# Reshaping a minibinder for a Mesorhizobium NTF2 family protein

The target is a nuclear transport factor 2 (NTF2) family protein from Mesorhizobium: MFDAESVVTSYCRAWFDPEAEERRRLLFTSFEPQGTYIDPTVHISGAEALLQHIDQVLKARPGFWLERTTLVDVHHDFLRFGWVQRGENGFRGTDSMDMCRVSKEGKLSLVVGFFGPFRAMPNP

The starting binder is a helical protein of 65 residues: MTEEEKAEKKLKEFVEELDKELKKGLSPVEAFNKFMNFLMKNANSDLQEEMDKYQAILLELIRKS

Predicted complex (target, then binder):
Amino acid sequence: MFDAESVVTSYCRAWFDPEAEERRRLLFTSFEPQGTYIDPTVHISGAEALLQHIDQVLKARPGFWLERTTLVDVHHDFLRFGWVQRGENGFRGTDSMDMCRVSKEGKLSLVVGFFGPFRAMPNP
Amino acid sequence: MTEEEKAEKKLKEFVEELDKELKKGLSPVEAFNKFMNFLMKNANSDLQEEMDKYQAILLELIRKS
């Protein structure tokens, strides 16, 4: 049985673990070598390129870490989960969400991130 | 000046400069990244509402770009 919580936990930890070798290990156990990562700011192909992007984010945002705000929701070969950026001095970023596709090997082959809460319908 | 007032002033000044850069051609993606980097270094939980509001503005600019 595919363990979605374990895979997502490893994937998320790859973004902020203080040890570069551990970030690499976590990413390559959870994300396909040829996987695709897309968010509002970047479109990245491949785990090596994603790892490089993660390193750049960590350099630009000292003290950064990710906090999961939901359990993983899964159906067929797709999953989603919520998260926020955290940082020093109690910083809490805006609620965000990832939607992912899972490969036959049980790794993330596509990650699509949306930053910010769902856009509310206009009120009367 | 209180610490909250100092933090509020710093945020307003940063936003004002970022708005000027946007008018001069800084992309919405670059502006968003600069703002997130600023927040990570200068965030103050007393200003959470202001920070969220401007983040939403920058995300809207990205959607339109």

The binder meets the target with its second and third helices and the loop between them. Binder V29 and F32 lie against target T41, while F32 and L59 share target F115. Binder L39, M40 and A43 gather around target F91, with M40 also reaching target R61 and F64. Binder N37 hydrogen-bonds to target R61, and Q48 to the backbone of target R92.

All structures and binding outcomes here are computed predictions, not measurements. Each mutant is compared with the working design, the best so far, which is initially the starting binder. Residues belong to the binder unless marked as the target's.

## 1. V29I + F32L + N37T + L39N

Problem: On helix 2, V29 touches target T41, F32 touches target T41 and F115, N37 bonds to target R61, and L39 rests against target F91. What happens when all four change?

Solution: The mutant scores below the working design. Each new residue keeps its predecessor's partners, and M36, M40 and D52 gain contacts, but Q55 leaves target T94 and I62 leaves target P40. Smaller L32 and polar N39 may suit their aromatic neighbors less well.

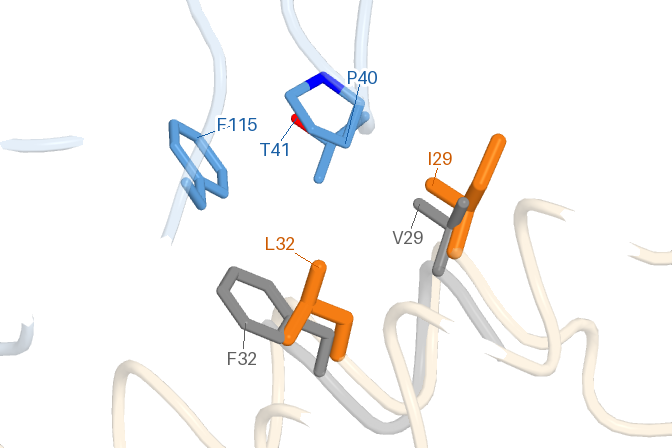
F32L and V29I near target P40, T41 and F115, with old side chains gray, new ones orange and target residues blue. The close-ups each come from a single predicted structure, whose polar contacts are dashed; the description keeps to bonds found in a majority of the models.

## 2. L39K + Q48R + Q55R + I62R

Problem: L39 meets target F91, Q48 bonds to target R92's backbone, Q55 touches target T94, and I62 touches target P40. How do positive charges fare here?

Solution: The score falls far below the working design's, and the binder has no reliable placement. Long, charged side chains are plausibly costly at nonpolar contacts, especially on a surface already carrying arginines.

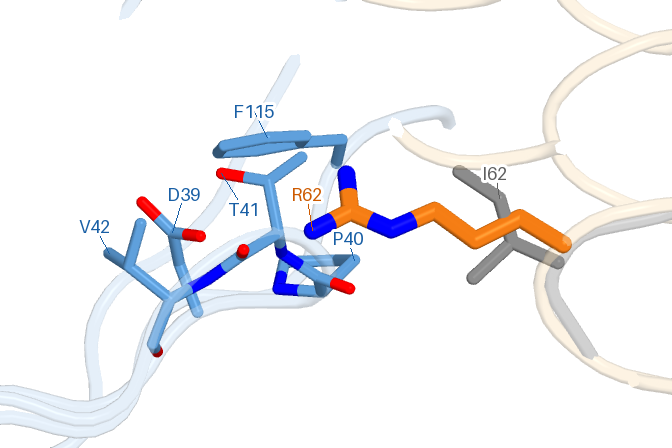
I62R, overlaid on the earlier pose, beside target D39, P40, T41, V42 and F115.

## 3. M36Q

Problem: M36, on helix 2, only grazes target R61, Q85 and F91. What does a polar residue of similar length do?

Solution: It scores about level, so the working design stays. Q36 lies against target R61 and hydrogen-bonds to target Q85, which M40 now touches too. However, N37 loses its bond to target R61, so gains and losses may cancel.

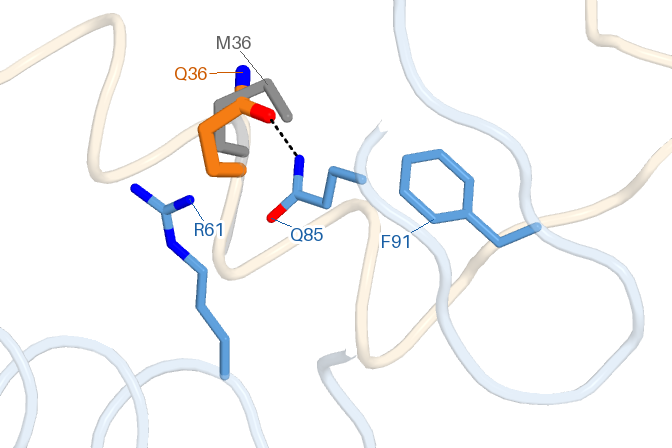
M36Q among target R61, Q85 and F91.

## 4. L39I + E60N + I62W + R63F

Problem: L39 touches target F91. Near the end of helix 3, I62 meets target P40, E60 skims target R119, and R63 lies against that same arginine, like charge beside like. How does a more aromatic helix end compare?

Solution: It scores below the working design, and the pose shifts. I39 keeps target F91 and F63 takes over target P40, but W62 finds no lasting partner. P28 and N33 gain contacts, while N37 and M40 both lose target R61. Those losses may outweigh any relief from charge repulsion.

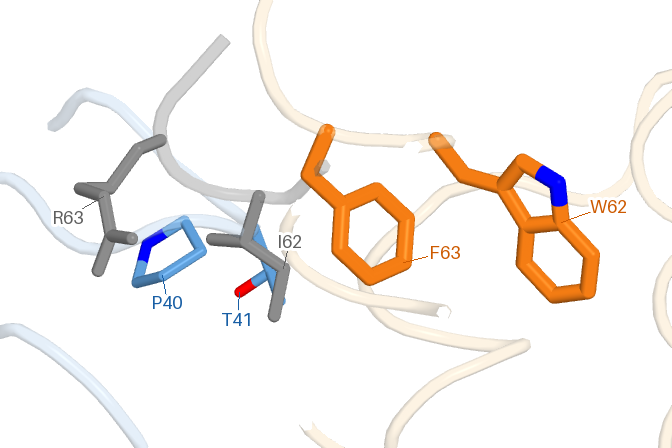
R63F and I62W near target P40 and T41, with the old binder overlaid on the new pose.

## 5. N37T + L39I + Q55R + E60G

Problem: N37 bonds to target R61, L39 and Q55 touch target F91 and T94 respectively, and E60 brushes target R119. What follows from swapping them together?

Solution: This mutant scores far below the working design, with no dependable pose. N37T and L39I have each appeared in mutants that still docked, so suspicion falls on the bulky charge at 55 and on glycine, which tends to loosen helices.

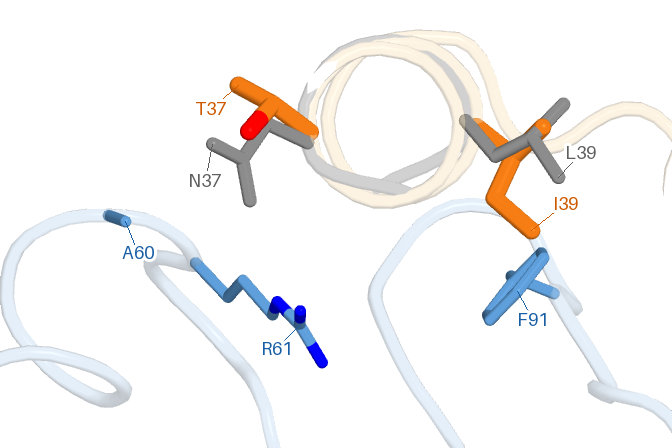
N37T and L39I, overlaid on the earlier pose, near target A60, R61 and F91.

## 6. F32A + M36L + L39Q + L59Y

Problem: F32 spans target T41 and F115, M36 grazes target R61, Q85 and F91, L39 meets target F91, and L59 meets target F115. How does reshaping this nonpolar face turn out?

Solution: The result scores below the working design. L36 engages target R61 and F91, Q39 and Y59 keep their old partners, and A43 reaches target N89. But A32 loses its hold on the target, as do Q48 and Q55. Removing the ring at 32 probably leaves a gap.

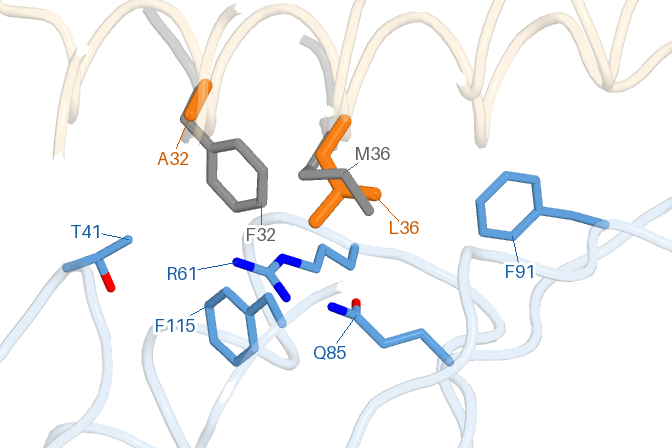
M36L and F32A with target T41, R61, Q85, F91 and F115.

## 7. N33E + K41Y + S45Y + Q55H

Problem: N33 lightly touches target T41 and R61, K41 skims target A60 and P62, and loop residue S45 brushes target N89. Q55 sits against target T94. What do an acid and three rings do here?

Solution: They score far below the working design, and the binder's position becomes uncertain. The rings might crowd the rim, but there are no reliable contacts to confirm it.

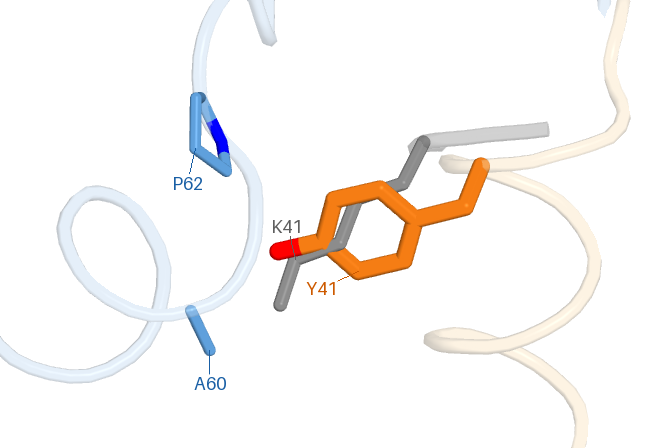
K41Y beside target A60 and P62.

## 8. N33K + M36F + N37S + Q48Y

Problem: N33, M36 and N37 all face target R61, the first two loosely and N37 through a hydrogen bond. Q48 bonds to target R92's backbone. How does this combination fare?

Solution: It scores far below the working design, and no convincing pose emerges. Lysine may repel target R61, serine may be too short to reach it, and tyrosine may be unable to reproduce glutamine's backbone bond.

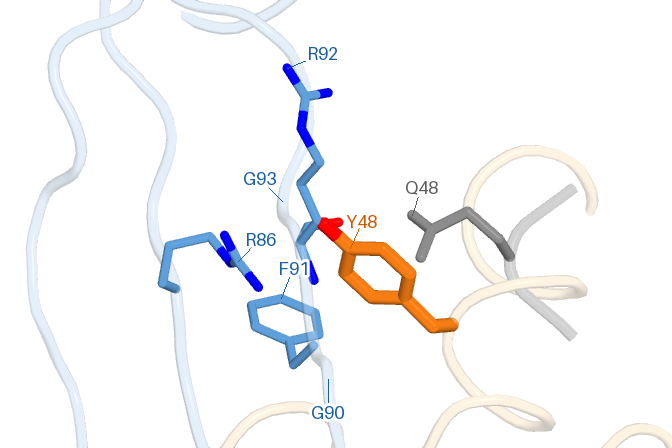
Q48Y, overlaid on the earlier pose, near target R86, G90, F91, R92 and G93.

## 9. V29T + K41Y + Q48Y + E60Y

Problem: V29 touches target T41 and Q48 bonds to target R92's backbone. K41 grazes target A60 and P62, and E60 grazes target R119. What comes of a threonine and three tyrosines?

Solution: The mutant lands far below the working design, without a trustworthy placement. Every replacement of Q48 so far has coincided with this result, suggesting that its bond helps position the binder, though other swaps always came along.

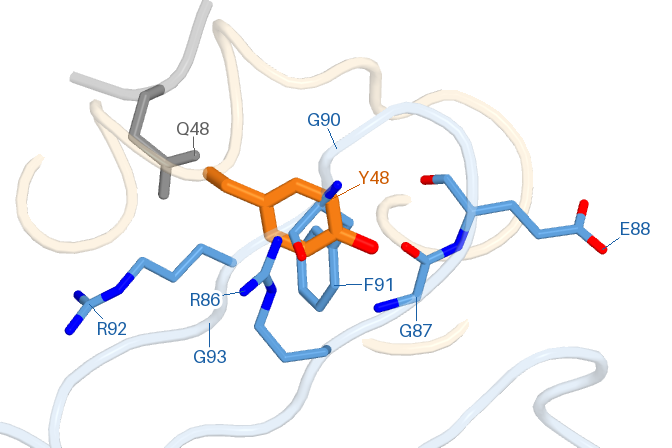
Q48Y, overlaid on the earlier pose, beside target R86, G87, E88 and G90 through G93.

## 10. E60A

Problem: E60 has only a faint contact with target R119. Does its negative charge matter?

Solution: Apparently little, since the score is essentially unchanged and the working design stays. The alanine makes no lasting target contact, which suggests the glutamate contributes little to predicted binding.

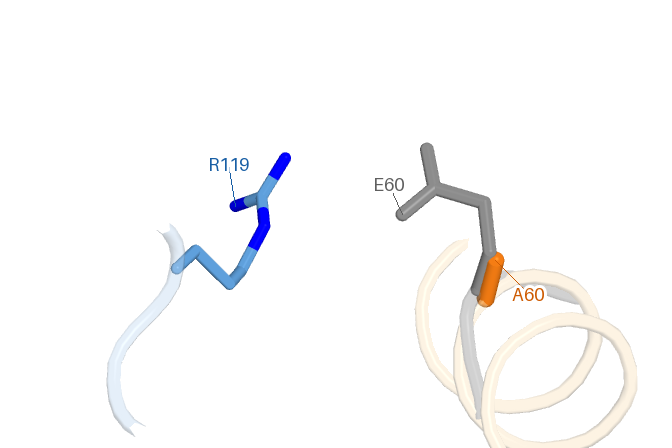
E60A near target R119.

## 11. E8L + A43P + S45P + Q55N

Problem: E8, on helix 1, has no regular target partner. In the loop, A43 touches target F91 and S45 brushes target N89, while Q55 meets target T94. What is the effect of these swaps, including two loop prolines?

Solution: The mutant roughly ties with the working design and is not kept. P43 touches both target N89 and F91, L8 and P45 have no steady partners, and the shorter N55 only skims target T94. The loop seems to accept proline, with any gain perhaps offset at 55.

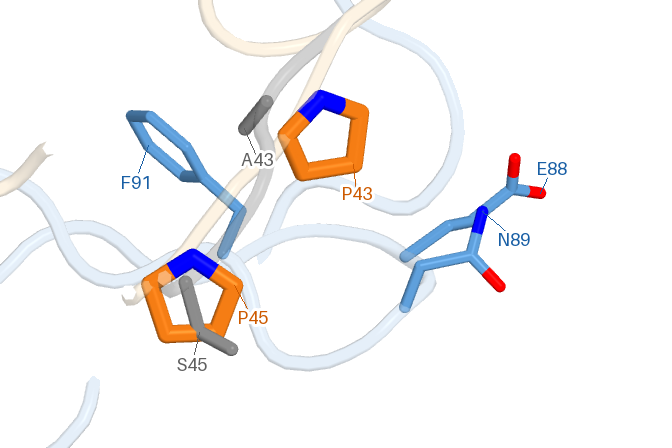
A43P and S45P near target E88, N89 and F91.

## 12. M36I

Problem: M36 sits loosely among target R61, Q85 and F91. How does a shorter, branched, nonpolar side chain compare?

Solution: It scores above the working design and replaces it. I36 settles against target R61, and M40 gains target Q85 and R86. Isoleucine probably fits the nonpolar stretch of the arginine's side chain, and unlike Q36 it does so without costing N37 its hydrogen bond.

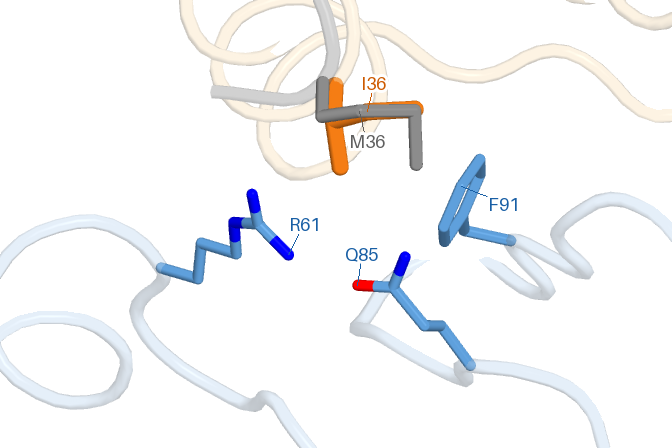
M36I among target R61, Q85 and F91.

## 13. N33I + A43Y + L59S + R63Y

Problem: In the working design, now carrying M36I, N33 hydrogen-bonds to target R61. A43 touches target F91, L59 touches target F115, and R63 lies near target R119. What do these swaps do?

Solution: The score drops far below the working design's, and the binder docks differently. I33 meets target T70, Y43 bonds to target E22 and R25, Y63 bonds to target E5 and the backbone of target V72, and S59 has no steady partner. Giving up the bond at 33 and the nonpolar contact at 59 plausibly undermines the original site.

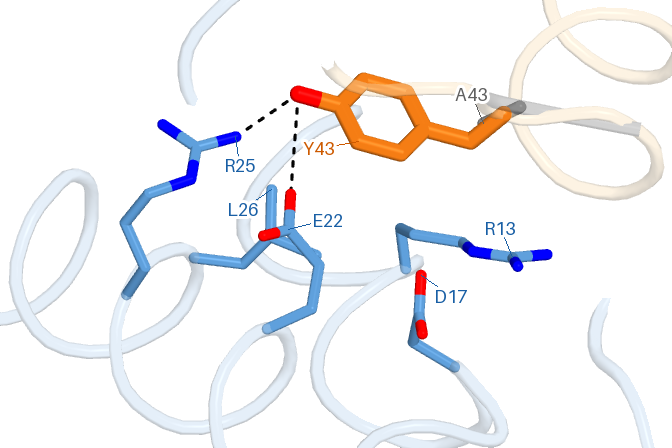
A43Y near target R13, D17, E22, R25 and L26, with the old binder overlaid on the new pose.

## 14. N33L + I36T + E60P + R63Q

Problem: N33 bonds to target R61 and I36 leans against it. E60 and R63 both lie near target R119. How does changing both pairs play out?

Solution: This mutant scores far below the working design and cannot be placed reliably. Leucine cannot make N33's side-chain bond, threonine offers less nonpolar surface, and proline may disrupt helix 3. Any of these could be responsible.

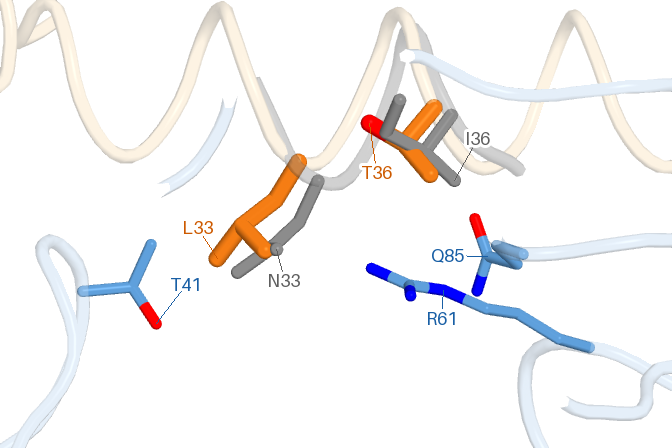
I36T and N33L near target T41, R61 and Q85.

## 15. E4N + P28K + V29A + F38Y

Problem: V29 touches target T41, while E4 on helix 1 and P28 and F38 on helix 2 have no steady target contacts. What happens when they change together?

Solution: The mutant scores above the working design, and all four swaps carry forward. K28 now lies against target T41, A29 only brushes target T41 and V42, and N4 and Y38 remain unengaged. F32 gains target R61, N33 gains target A60, and Q48 bonds to target G93's backbone. Meanwhile N37 loses its bond to target R61, and M40 loses target F64 and Q85. The helix may seat better with a smaller residue at 29, but no swap can be credited alone.

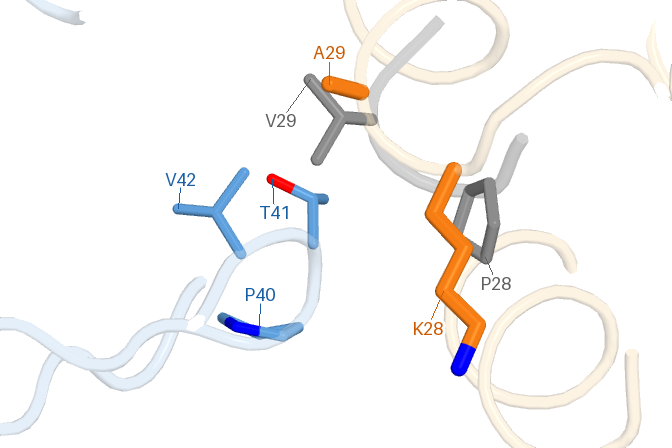
V29A and P28K near target P40, T41 and V42, with the old binder overlaid on the new pose.

## 16. F14V + N37W + A43P + Y54M

Problem: N37 now hydrogen-bonds to target A60's backbone. F14 on helix 1, A43 in the loop and Y54 on helix 3 have no consistent target partners. How does this set compare?

Solution: It scores above the working design and takes its place. W37 lies against target R61 and P62, and P43 touches target F91, while V14 and M54 make no steady target contact. M40 regains target F64, and M51 reaches target G93 and T94. Tryptophan's broad ring plausibly suits the arginine and proline, although the swaps are not tested separately.

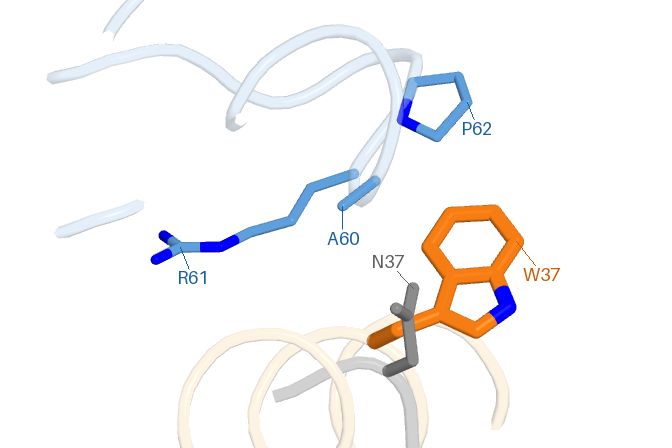
N37W beside target A60, R61 and P62.

## The final design

The best design combines the swaps of mutants 12, 15 and 16: E4N + F14V + P28K + V29A + M36I + N37W + F38Y + A43P + Y54M. It scores far above the starting binder, and its interface is predicted with confidence.

Its sequence is: MTENEKAEKKLKEVVEELDKELKKGLSKAEAFNKFIWYLMKNPNSDLQEEMDKMQAILLELIRKS

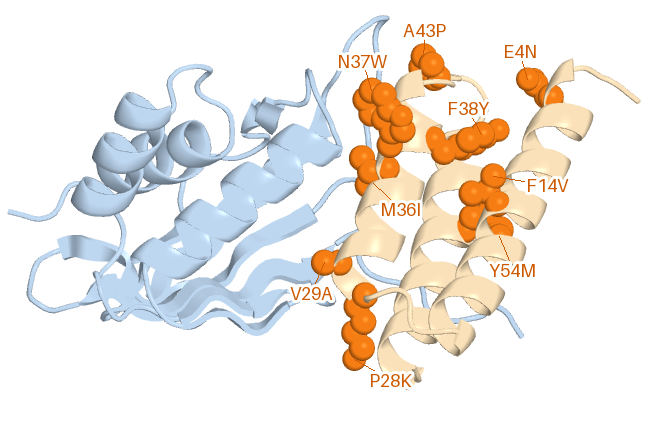
The final complex, with the target pale blue, the binder pale orange and side chains that differ from the start as orange spheres.

## What this target wants

The predictions favor surrounding target R61 with nonpolar surface from F32, I36, W37 and M40, alongside a hydrogen bond from N33. Isoleucine at 36 is the only improvement traced to a single swap.

They also favor nonpolar partners for the target's phenylalanines: L39, M40 and P43 around target F91, and F32 and L59 against target F115. K28, beside a small A29, joins F32 at target T41. On helix 3, glutamines at 48 and 55 bond to target G93's backbone and target T94 respectively, with M51 alongside and D52 against target P117. Position 60 tolerates alanine.

The predictions disfavor shrinking F32, making 39 polar, replacing N33, putting arginine or rings at 48 or 55, and placing glycine or proline at 60. These warnings all come from combined swaps, so they describe patterns rather than isolated causes.